Interviewer: The starting design is a nanobody against a bacterial DUF7674 domain-containing protein.

Target: MNSKKLNMMLIENFPNLIDKYNEEVEWQEGDDTGSHTVYGDVLAPYLIECIVQNNESEVIKILKFIERILELNIKYSDEVIAFSILERIEYEYRNSILLNSNYGELSKKVIEEIRKFNSQ

Nanobody: QVQLVESGGGLVQAGGSLRLSCAASGNISLINTWGWYRQTPGSQRELVATIYLGVNGSAGNTNYVDSVKGRFTISGDNAKNTVYLQMSSLKPEDTAVYYCNLEFPIFGEGRPYNYWGQGTQVTVSS

Backbone model:
């Protein structure tokens, strides 16, 4: 797994983000732009927007996509999901019923890990 | 603080087998990578095998240096915070000090923690 492959997975599953994606990468390394940056600046804000707007169907779609990435059990993509998406979301929206009701099982484990380190 | 304790090294005849173990004490992240490295006097440490034991908790992705593929198997047990290296068909050139490595990222910090064991000697006689 490299950044280009992971970036293409994002756009294939969320083609509505193509304009935001192109804005993010066009003056960087294009499709080879680091996925921590792409996911952190494109997907995470989109998820937050959907939470704020109470767009349950899209939140569920995003959380299922995140869970599918964790199911691959790949170090690079797991780190992108954990540190560029879930750490921020837990910090800002830890009390969201919409999120906490819809995390997949692997995502829940990551959230529990984030909480464990924050409480220490 | 995490400490790594290696065991299972020793002297073995060529063609024989050994199983190395490395156990971590303390709290480690579920997102972690274990490795076995080896070193002979006068050389840099060489990667032997790695295993990513990720959030999934199943046998994760493994990597091996070409010279040990098919002979060595790395495995992990998240419940025991332990990694293993099963070494079979041992050759004299496998003689080295074997080191366990554990790397895991820390939430809230910008870089991963990296821990090393003290090493265990493996000697393969012809």
């Amino acid at each position: 797994m490299n950044s280009k492959k992971l970036n293409m997975m994002l756009i294939e599953n969320f083609p509505n983000l193509i304009d935001k994606y192109n804005e993010e990468v066009e003056w960087q390394e294009g499709d080879d732009t680091g996925s921590h940056t792409v996911y952190g600046d494109v997907l995470a804000p989109y998820l937050i927007e959907c939470i704020v707007q109470n767009n349950e169907s899209e939140v569920i779609k995003i959380l299922k996509f995140i869970e599918r990435i964790l199911e691959l059990n790949i170090k690079y993509s797991d780190e992108v999901i954990a540190f560029s998406i879930l750490e921020r979301i837990e910090y800002e929206y830890r009390n969201s019923i919409l999120l906490n009701s819809n995390y997949g099982e692997l995502s829940k484990k990551v959230i529990e890990e984030i909480r464990k380190f924050n409480s220490q | 603080q995490v400490q790594l304790v290696e065991s299972g090294g020793g002297l073995v005849q060529a063609g024989g087998s050994l199983r190395l173990s490395c156990a971590a004490s303390g709290n480690i992240s579920l997102i972690n990578t274990w490795g076995w490295y080896r070193q002979t006097p006068g050389s840099q440490r060489e990667l032997v095998a790695t295993i990513y034991l990720g959030v999934n908790g199943s046998a994760g992705n493994t990597n091996y240096v070409d010279s040990v593929k098919g002979r060595f198997t790395i495995s992990g047990d998240n419940a025991k915070n332990t990694v293993y290296l099963q070494m079979s068909s041992l050759k004299p050139e496998d003689t080295a000090v074997y080191y366990c490595n554990l790397e895991f990222p820390i939430f809230g910090e910008g870089r991963p923690y990296n821990y090393w064991g003290q090493g265990t000697q493996v000697t393969v006689s012809s």

How does it sit?

Designer: Against a mostly helical surface. Every structure and binding effect here is computed rather than measured. Numbering runs sequentially along each chain, without an antibody scheme.

In the binder's CDR1 loop, Thr33 hydrogen-bonds to target Lys75. CDR2 lies against the target from Asn73 to Asp78, and beside Leu106, Lys109 and Val110. In CDR3, Glu103 forms a salt bridge with Lys75, while residues 105 to 108 cover the area around target Phe83, Glu87 and Phe117.

Interviewer: Take Leu30 to Ile with Ile106 to Arg. Leu30 grazes target Lys109 and Glu113, and Ile106 rests on Phe117. Is this variant a stronger or weaker binder?

Designer: Neither, it is predicted to be about on par, so the parent sequence, our best so far, stays. Ile30 settles against Lys109 and Glu113, while Arg106 leaves Phe117 and only brushes target Phe83. A gain and a loss may cancel.

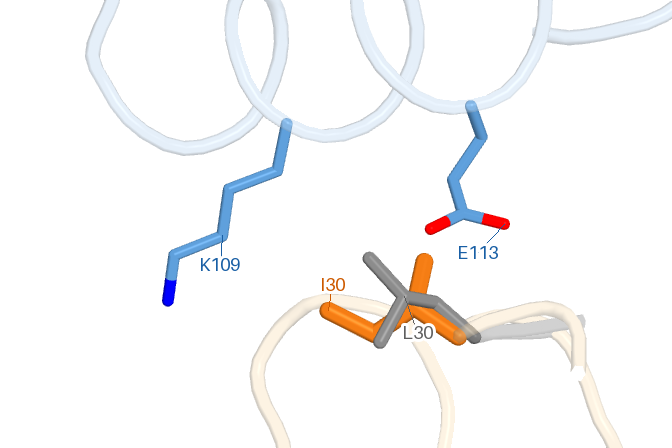
Leu30 to Ile beside target Lys109 and Glu113, with the old side chain gray, the new one orange and target residues blue. Throughout, dashed lines are the polar contacts of just the one model drawn; a bond that most other predictions lack is treated as absent in the text.

Interviewer: Ser29 hardly reaches target Glu113. Would you label Ser29 to Phe a gain, a loss or neutral?

Designer: Neutral in the prediction, and not kept. The ring lies against target Phe83, Glu113 and Ile114, but binder Ile106 loses Phe117, and Phe107 loses Ala82 and Glu113. The loops may be competing for one patch.

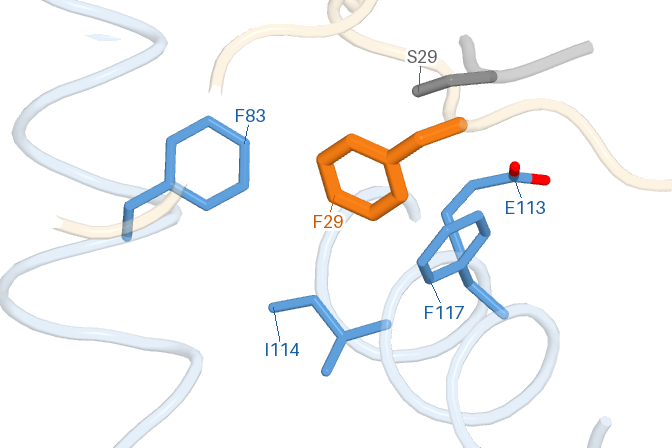
Ser29 to Phe, with target Phe83, Glu113, Ile114 and Phe117.

Interviewer: Asn56 leans on target Asn73 and Leu106. Is Asn56 to Ala a neutral swap?

Designer: Yes, as modelled, so the parent sequence stands. Ala56 retains only Asn73, and backbone hydrogen bonds appear elsewhere. The amide seems dispensable.

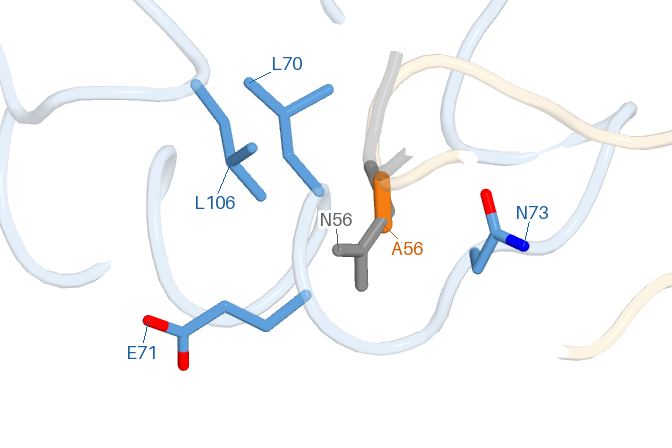
Asn56 to Ala, with target Leu70, Glu71, Asn73 and Leu106.

Interviewer: Back to Leu30, loosely beside target Lys109 and Glu113. Does Leu30 to Tyr raise, lower or preserve binding?

Designer: It preserves predicted binding and isn't adopted. Tyr30 rests on Glu113 and hydrogen-bonds to it through the backbone, but the larger ring apparently adds little.

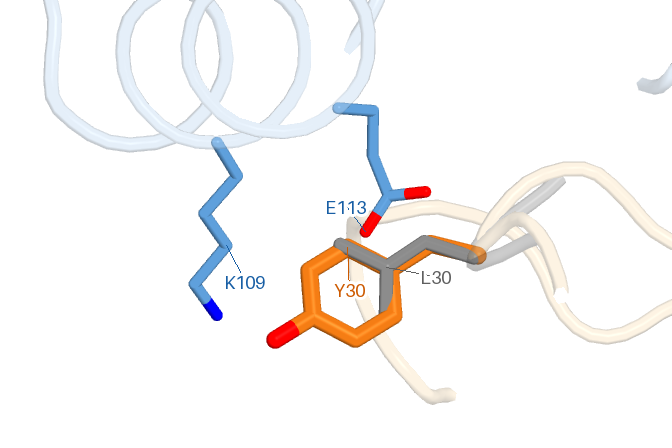
Leu30 to Tyr, with target Lys109 and Glu113.

Interviewer: Ile106 sits on target Phe117. What would you expect Ile106 to Leu to do to binding?

Designer: Probably nothing, by the prediction, and Ile stays. Leucine meets the same ring, so either of these similar hydrophobic side chains seems to serve.

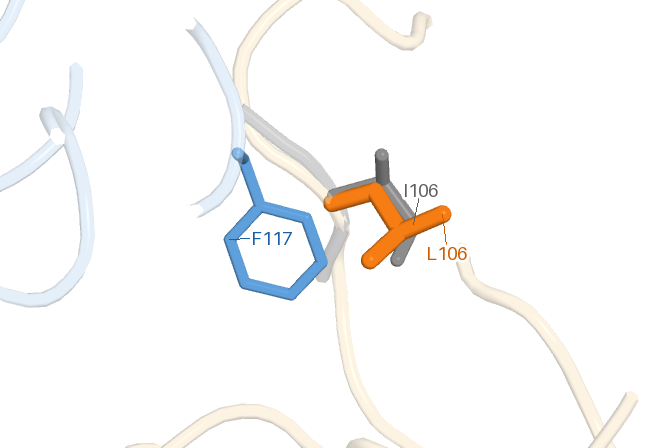
Ile106 to Leu, with target Phe117.

Interviewer: Now Leu30 to Lys with Gly54 to Asn. Leu30 skims target Lys109 and Glu113, and Gly54 skims Asn73 and Asp78. Stronger or weaker?

Designer: Weaker, as computed, and both are dropped. The nanobody sits differently, with Lys30 just reaching target Glu87 and Asn54 hydrogen-bonding to the backbone of Phe117 and Gln120. Either swap could have unsettled the original fit.

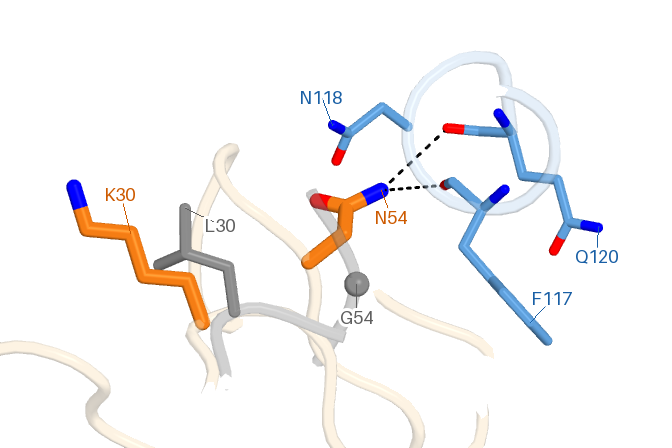
Gly54 to Asn and Leu30 to Lys, with the old binder laid onto the new pose, near target Phe117, Asn118 and Gln120.

Interviewer: Ser29 has only that faint contact with target Glu113. Is Ser29 to His a gain, a loss or neutral?

Designer: Predicted neutral, so Ser remains. His29 lies against Glu113 and hydrogen-bonds to it. That bond may only repay the cost of taking both groups away from water.

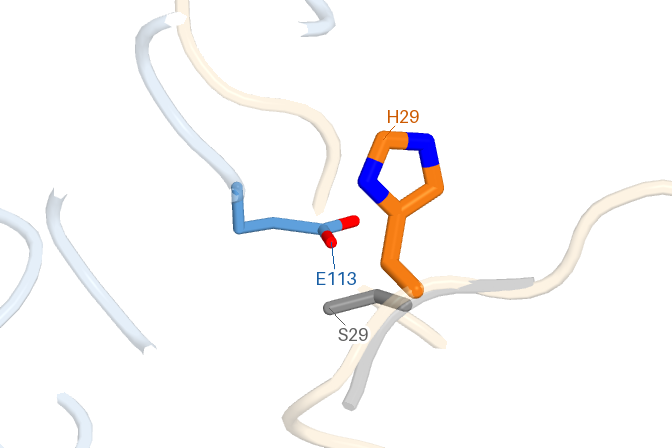
Ser29 to His, with target Glu113.

Interviewer: Combine Ser29 to Phe with Phe107 to Pro. Ser29 grazes target Glu113, while Phe107 spreads over Ala82, Phe83, Glu87, Glu113, Ile114 and Phe117. Is that neutral?

Designer: No, it's predicted to be beneficial, and this becomes the parent sequence. Phe29 covers target Phe83, Glu113, Ile114 and Phe117, while Pro107 keeps Phe83, Ile114 and Phe117. Binder Asn27, Leu30 and Ile31 gain contacts too.

Phe29 alone makes no clear difference, so the compact proline may give its ring room. No variant shows what the proline does without Phe29.

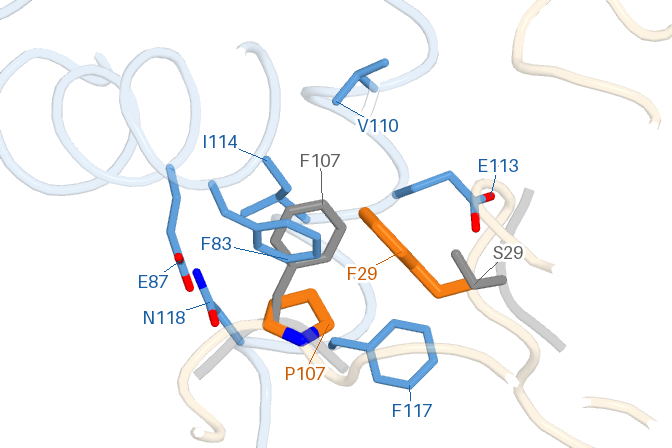
Phe107 to Pro and Ser29 to Phe, with target residues including Phe83, Glu113, Ile114 and Phe117.

Interviewer: The backbone of Gly108 hydrogen-bonds to target Glu87. Does Gly108 to Thr raise, lower or preserve binding?

Designer: It lowers it in the model, so Gly stays. Thr108 finds no lasting contact, and binder Ile106 comes off Phe117. Glycine probably permits a backbone shape that branched threonine resists.

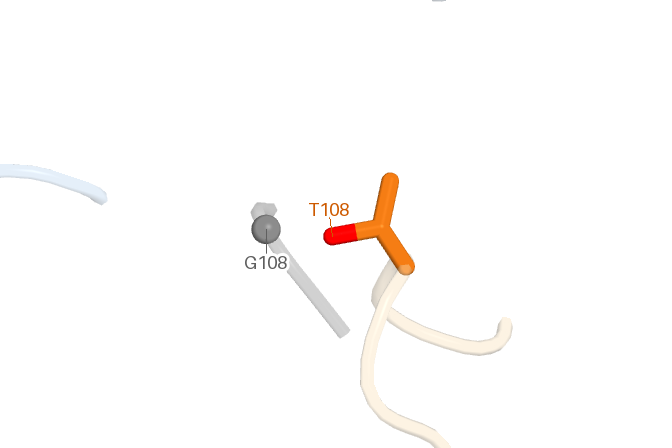
Gly108 to Thr, with the old binder laid onto the new pose and no target residue close enough to draw.

Interviewer: Pro107 nestles against target Phe83, Ile114 and Phe117. What should Pro107 to His do to binding?

Designer: The prediction is that it weakens it, and Pro is retained. His107 hydrogen-bonds to target Glu87 instead, and binder Ile106 loses Phe117. A polar bond seems poor compensation for leaving that hydrophobic patch.

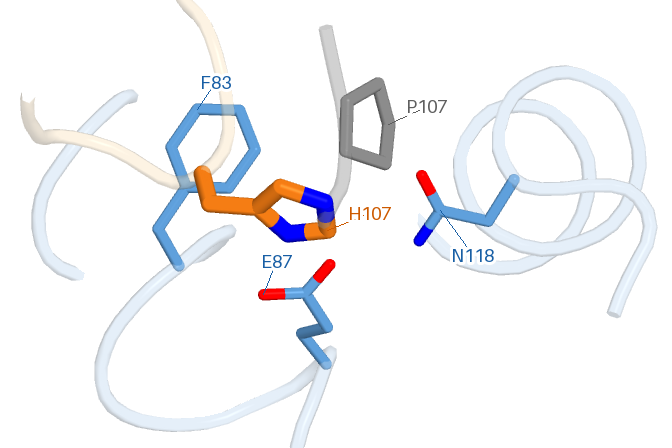
Pro107 to His, with the old binder laid onto the new pose, near target Phe83, Glu87 and Asn118.

Interviewer: Consider Val55 to Thr with Pro107 to Ile. In this parent sequence, Val55 touches target Asp78, Leu106 and Val110, with a backbone hydrogen bond to Asn73. Pro107 meets Phe83, Ile114 and Phe117. Stronger or weaker?

Designer: Far weaker, as predicted, and neither is kept. Thr55 holds only the backbone bond. Ile107 retains proline's partners and adds target Glu87, but binder Glu103 loses its salt bridge to Lys75. A hydroxyl may suit valine's greasy site badly, or the loop may need proline's rigidity; this variant can't separate them.

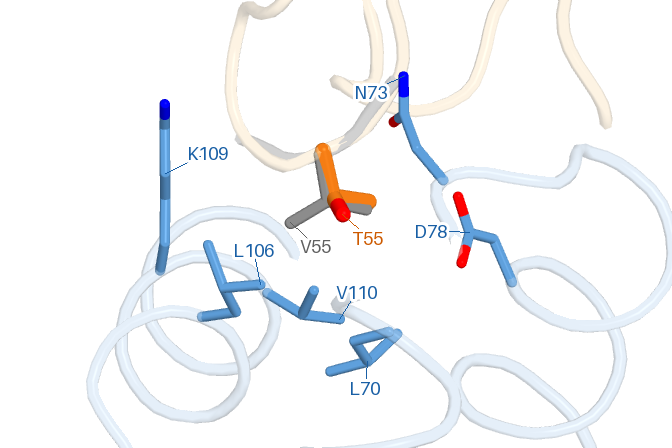
Val55 to Thr, with target Leu70, Asn73, Asp78, Leu106, Lys109 and Val110.

Interviewer: Tyr52 lies across target Asn73, Ile74, Lys75 and Asp78, hydrogen-bonding to Asp78. Is Tyr52 to Gly a gain, a loss or neutral?

Designer: A predicted loss, so Tyr stays. Gly52 scarcely reaches Lys75, and binder Glu103 loses its salt bridge. Neighboring backbone groups make new hydrogen bonds, but apparently can't replace the ring.

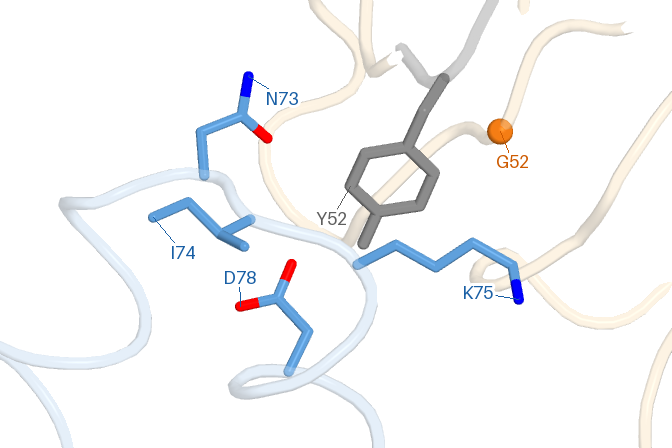
Tyr52 to Gly, with target Asn73, Ile74, Lys75 and Asp78.

Interviewer: Pro105 rests on target Phe83. Is Pro105 to Arg neutral for binding?

Designer: No, it's computed to be beneficial, and it joins the parent sequence. Arg105 keeps Phe83 and adds a salt bridge to target Glu87. Its long chain probably supplies packing while its tip pairs with the acid, outweighing the contacts that binder Phe104 and Pro107 give up.

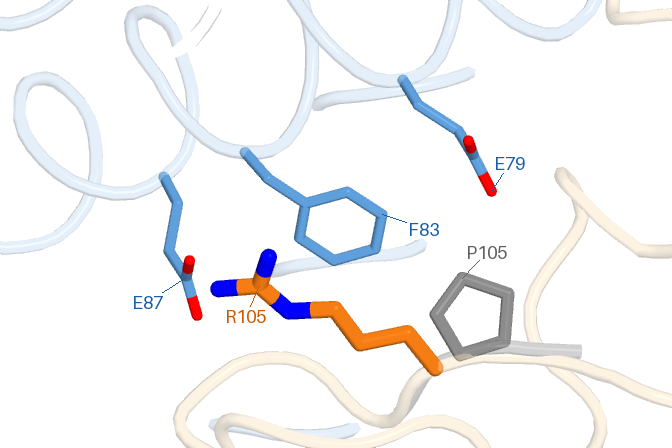
Pro105 to Arg, with target Glu79, Phe83 and Glu87.

Interviewer: With Arg105 present, Tyr52 still spans target Asn73 to Lys75 and bonds to Asp78. Does Tyr52 to Gly now raise, lower or preserve binding?

Designer: It lowers predicted binding again and is dropped. Only a faint contact with Lys75 remains at that position, and binder Glu103 again loses its salt bridge. That suggests the ring also helps hold Lys75 in place.

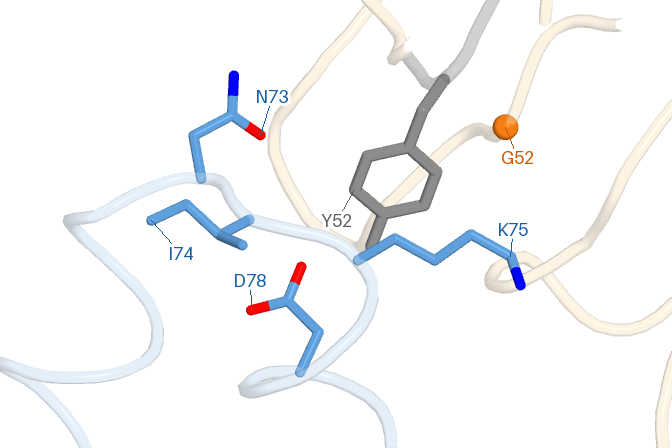
Tyr52 to Gly, beside target Asn73, Ile74, Lys75 and Asp78.

Interviewer: Take Leu30 to Ser with Gly54 to Ile. Leu30 now presses on target Lys109 and Glu113, while Gly54 brushes Asn73 and Asp78. What do you expect?

Designer: Much weaker binding in the model, so the parent sequence stands. Ser30 hydrogen-bonds to Glu113 and Ile54 meets Asn73, but binder Val55 loses target Leu106, and Pro107 loses Ile114. Both variants replacing Gly54 fare worse, hinting that the loop needs its small size or flexibility, though both also change Leu30.

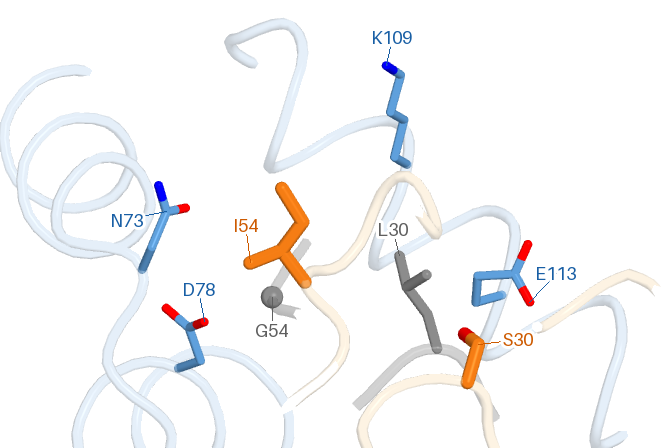
Leu30 to Ser and Gly54 to Ile, with target Asn73, Asp78, Lys109 and Glu113.

Interviewer: Which design comes out best?

Designer: The one carrying Ser29 to Phe, Pro105 to Arg and Phe107 to Pro. It is predicted to bind far better than the start, with a confidently modelled interface.

Its sequence: QVQLVESGGGLVQAGGSLRLSCAASGNIFLINTWGWYRQTPGSQRELVATIYLGVNGSAGNTNYVDSVKGRFTISGDNAKNTVYLQMSSLKPEDTAVYYCNLEFRIPGEGRPYNYWGQGTQVTVSS

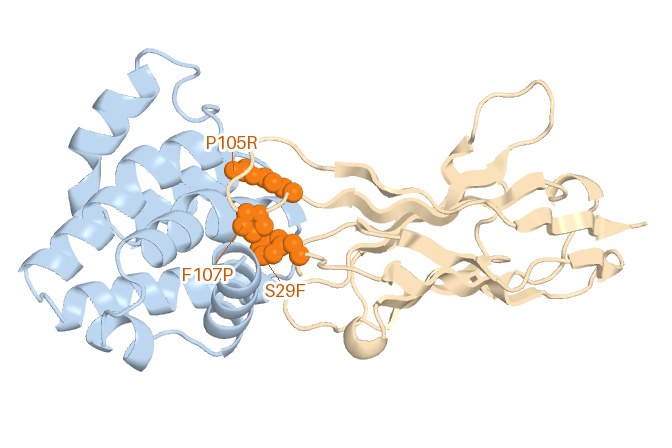
The whole final complex, with the target pale blue, the binder pale orange and side chains that differ from the start as orange spheres.

Interviewer: What does this target want from a binder?

Designer: The predictions favor hydrophobic cover over target Phe83, Ile114 and Phe117, supplied by an aromatic ring at binder position 29 paired with proline at 107, and Ile or Leu alongside at 106. For target Glu87, they favor arginine at 105 and the backbone of glycine at 108.

Around target Lys75 and Asp78, they favor keeping binder Tyr52. Thr33 and Glu103 provide polar partners for that lysine, though neither is varied. Hydrophobic Val55 and small Gly54 also look worth keeping, on the evidence of paired swaps only.

They argue against removing the ring at 52, putting threonine at 108, or trading hydrophobic contact at 107 for histidine's hydrogen bond. An added contact alone often changes little, so each is best weighed against what the rest of the interface gives up.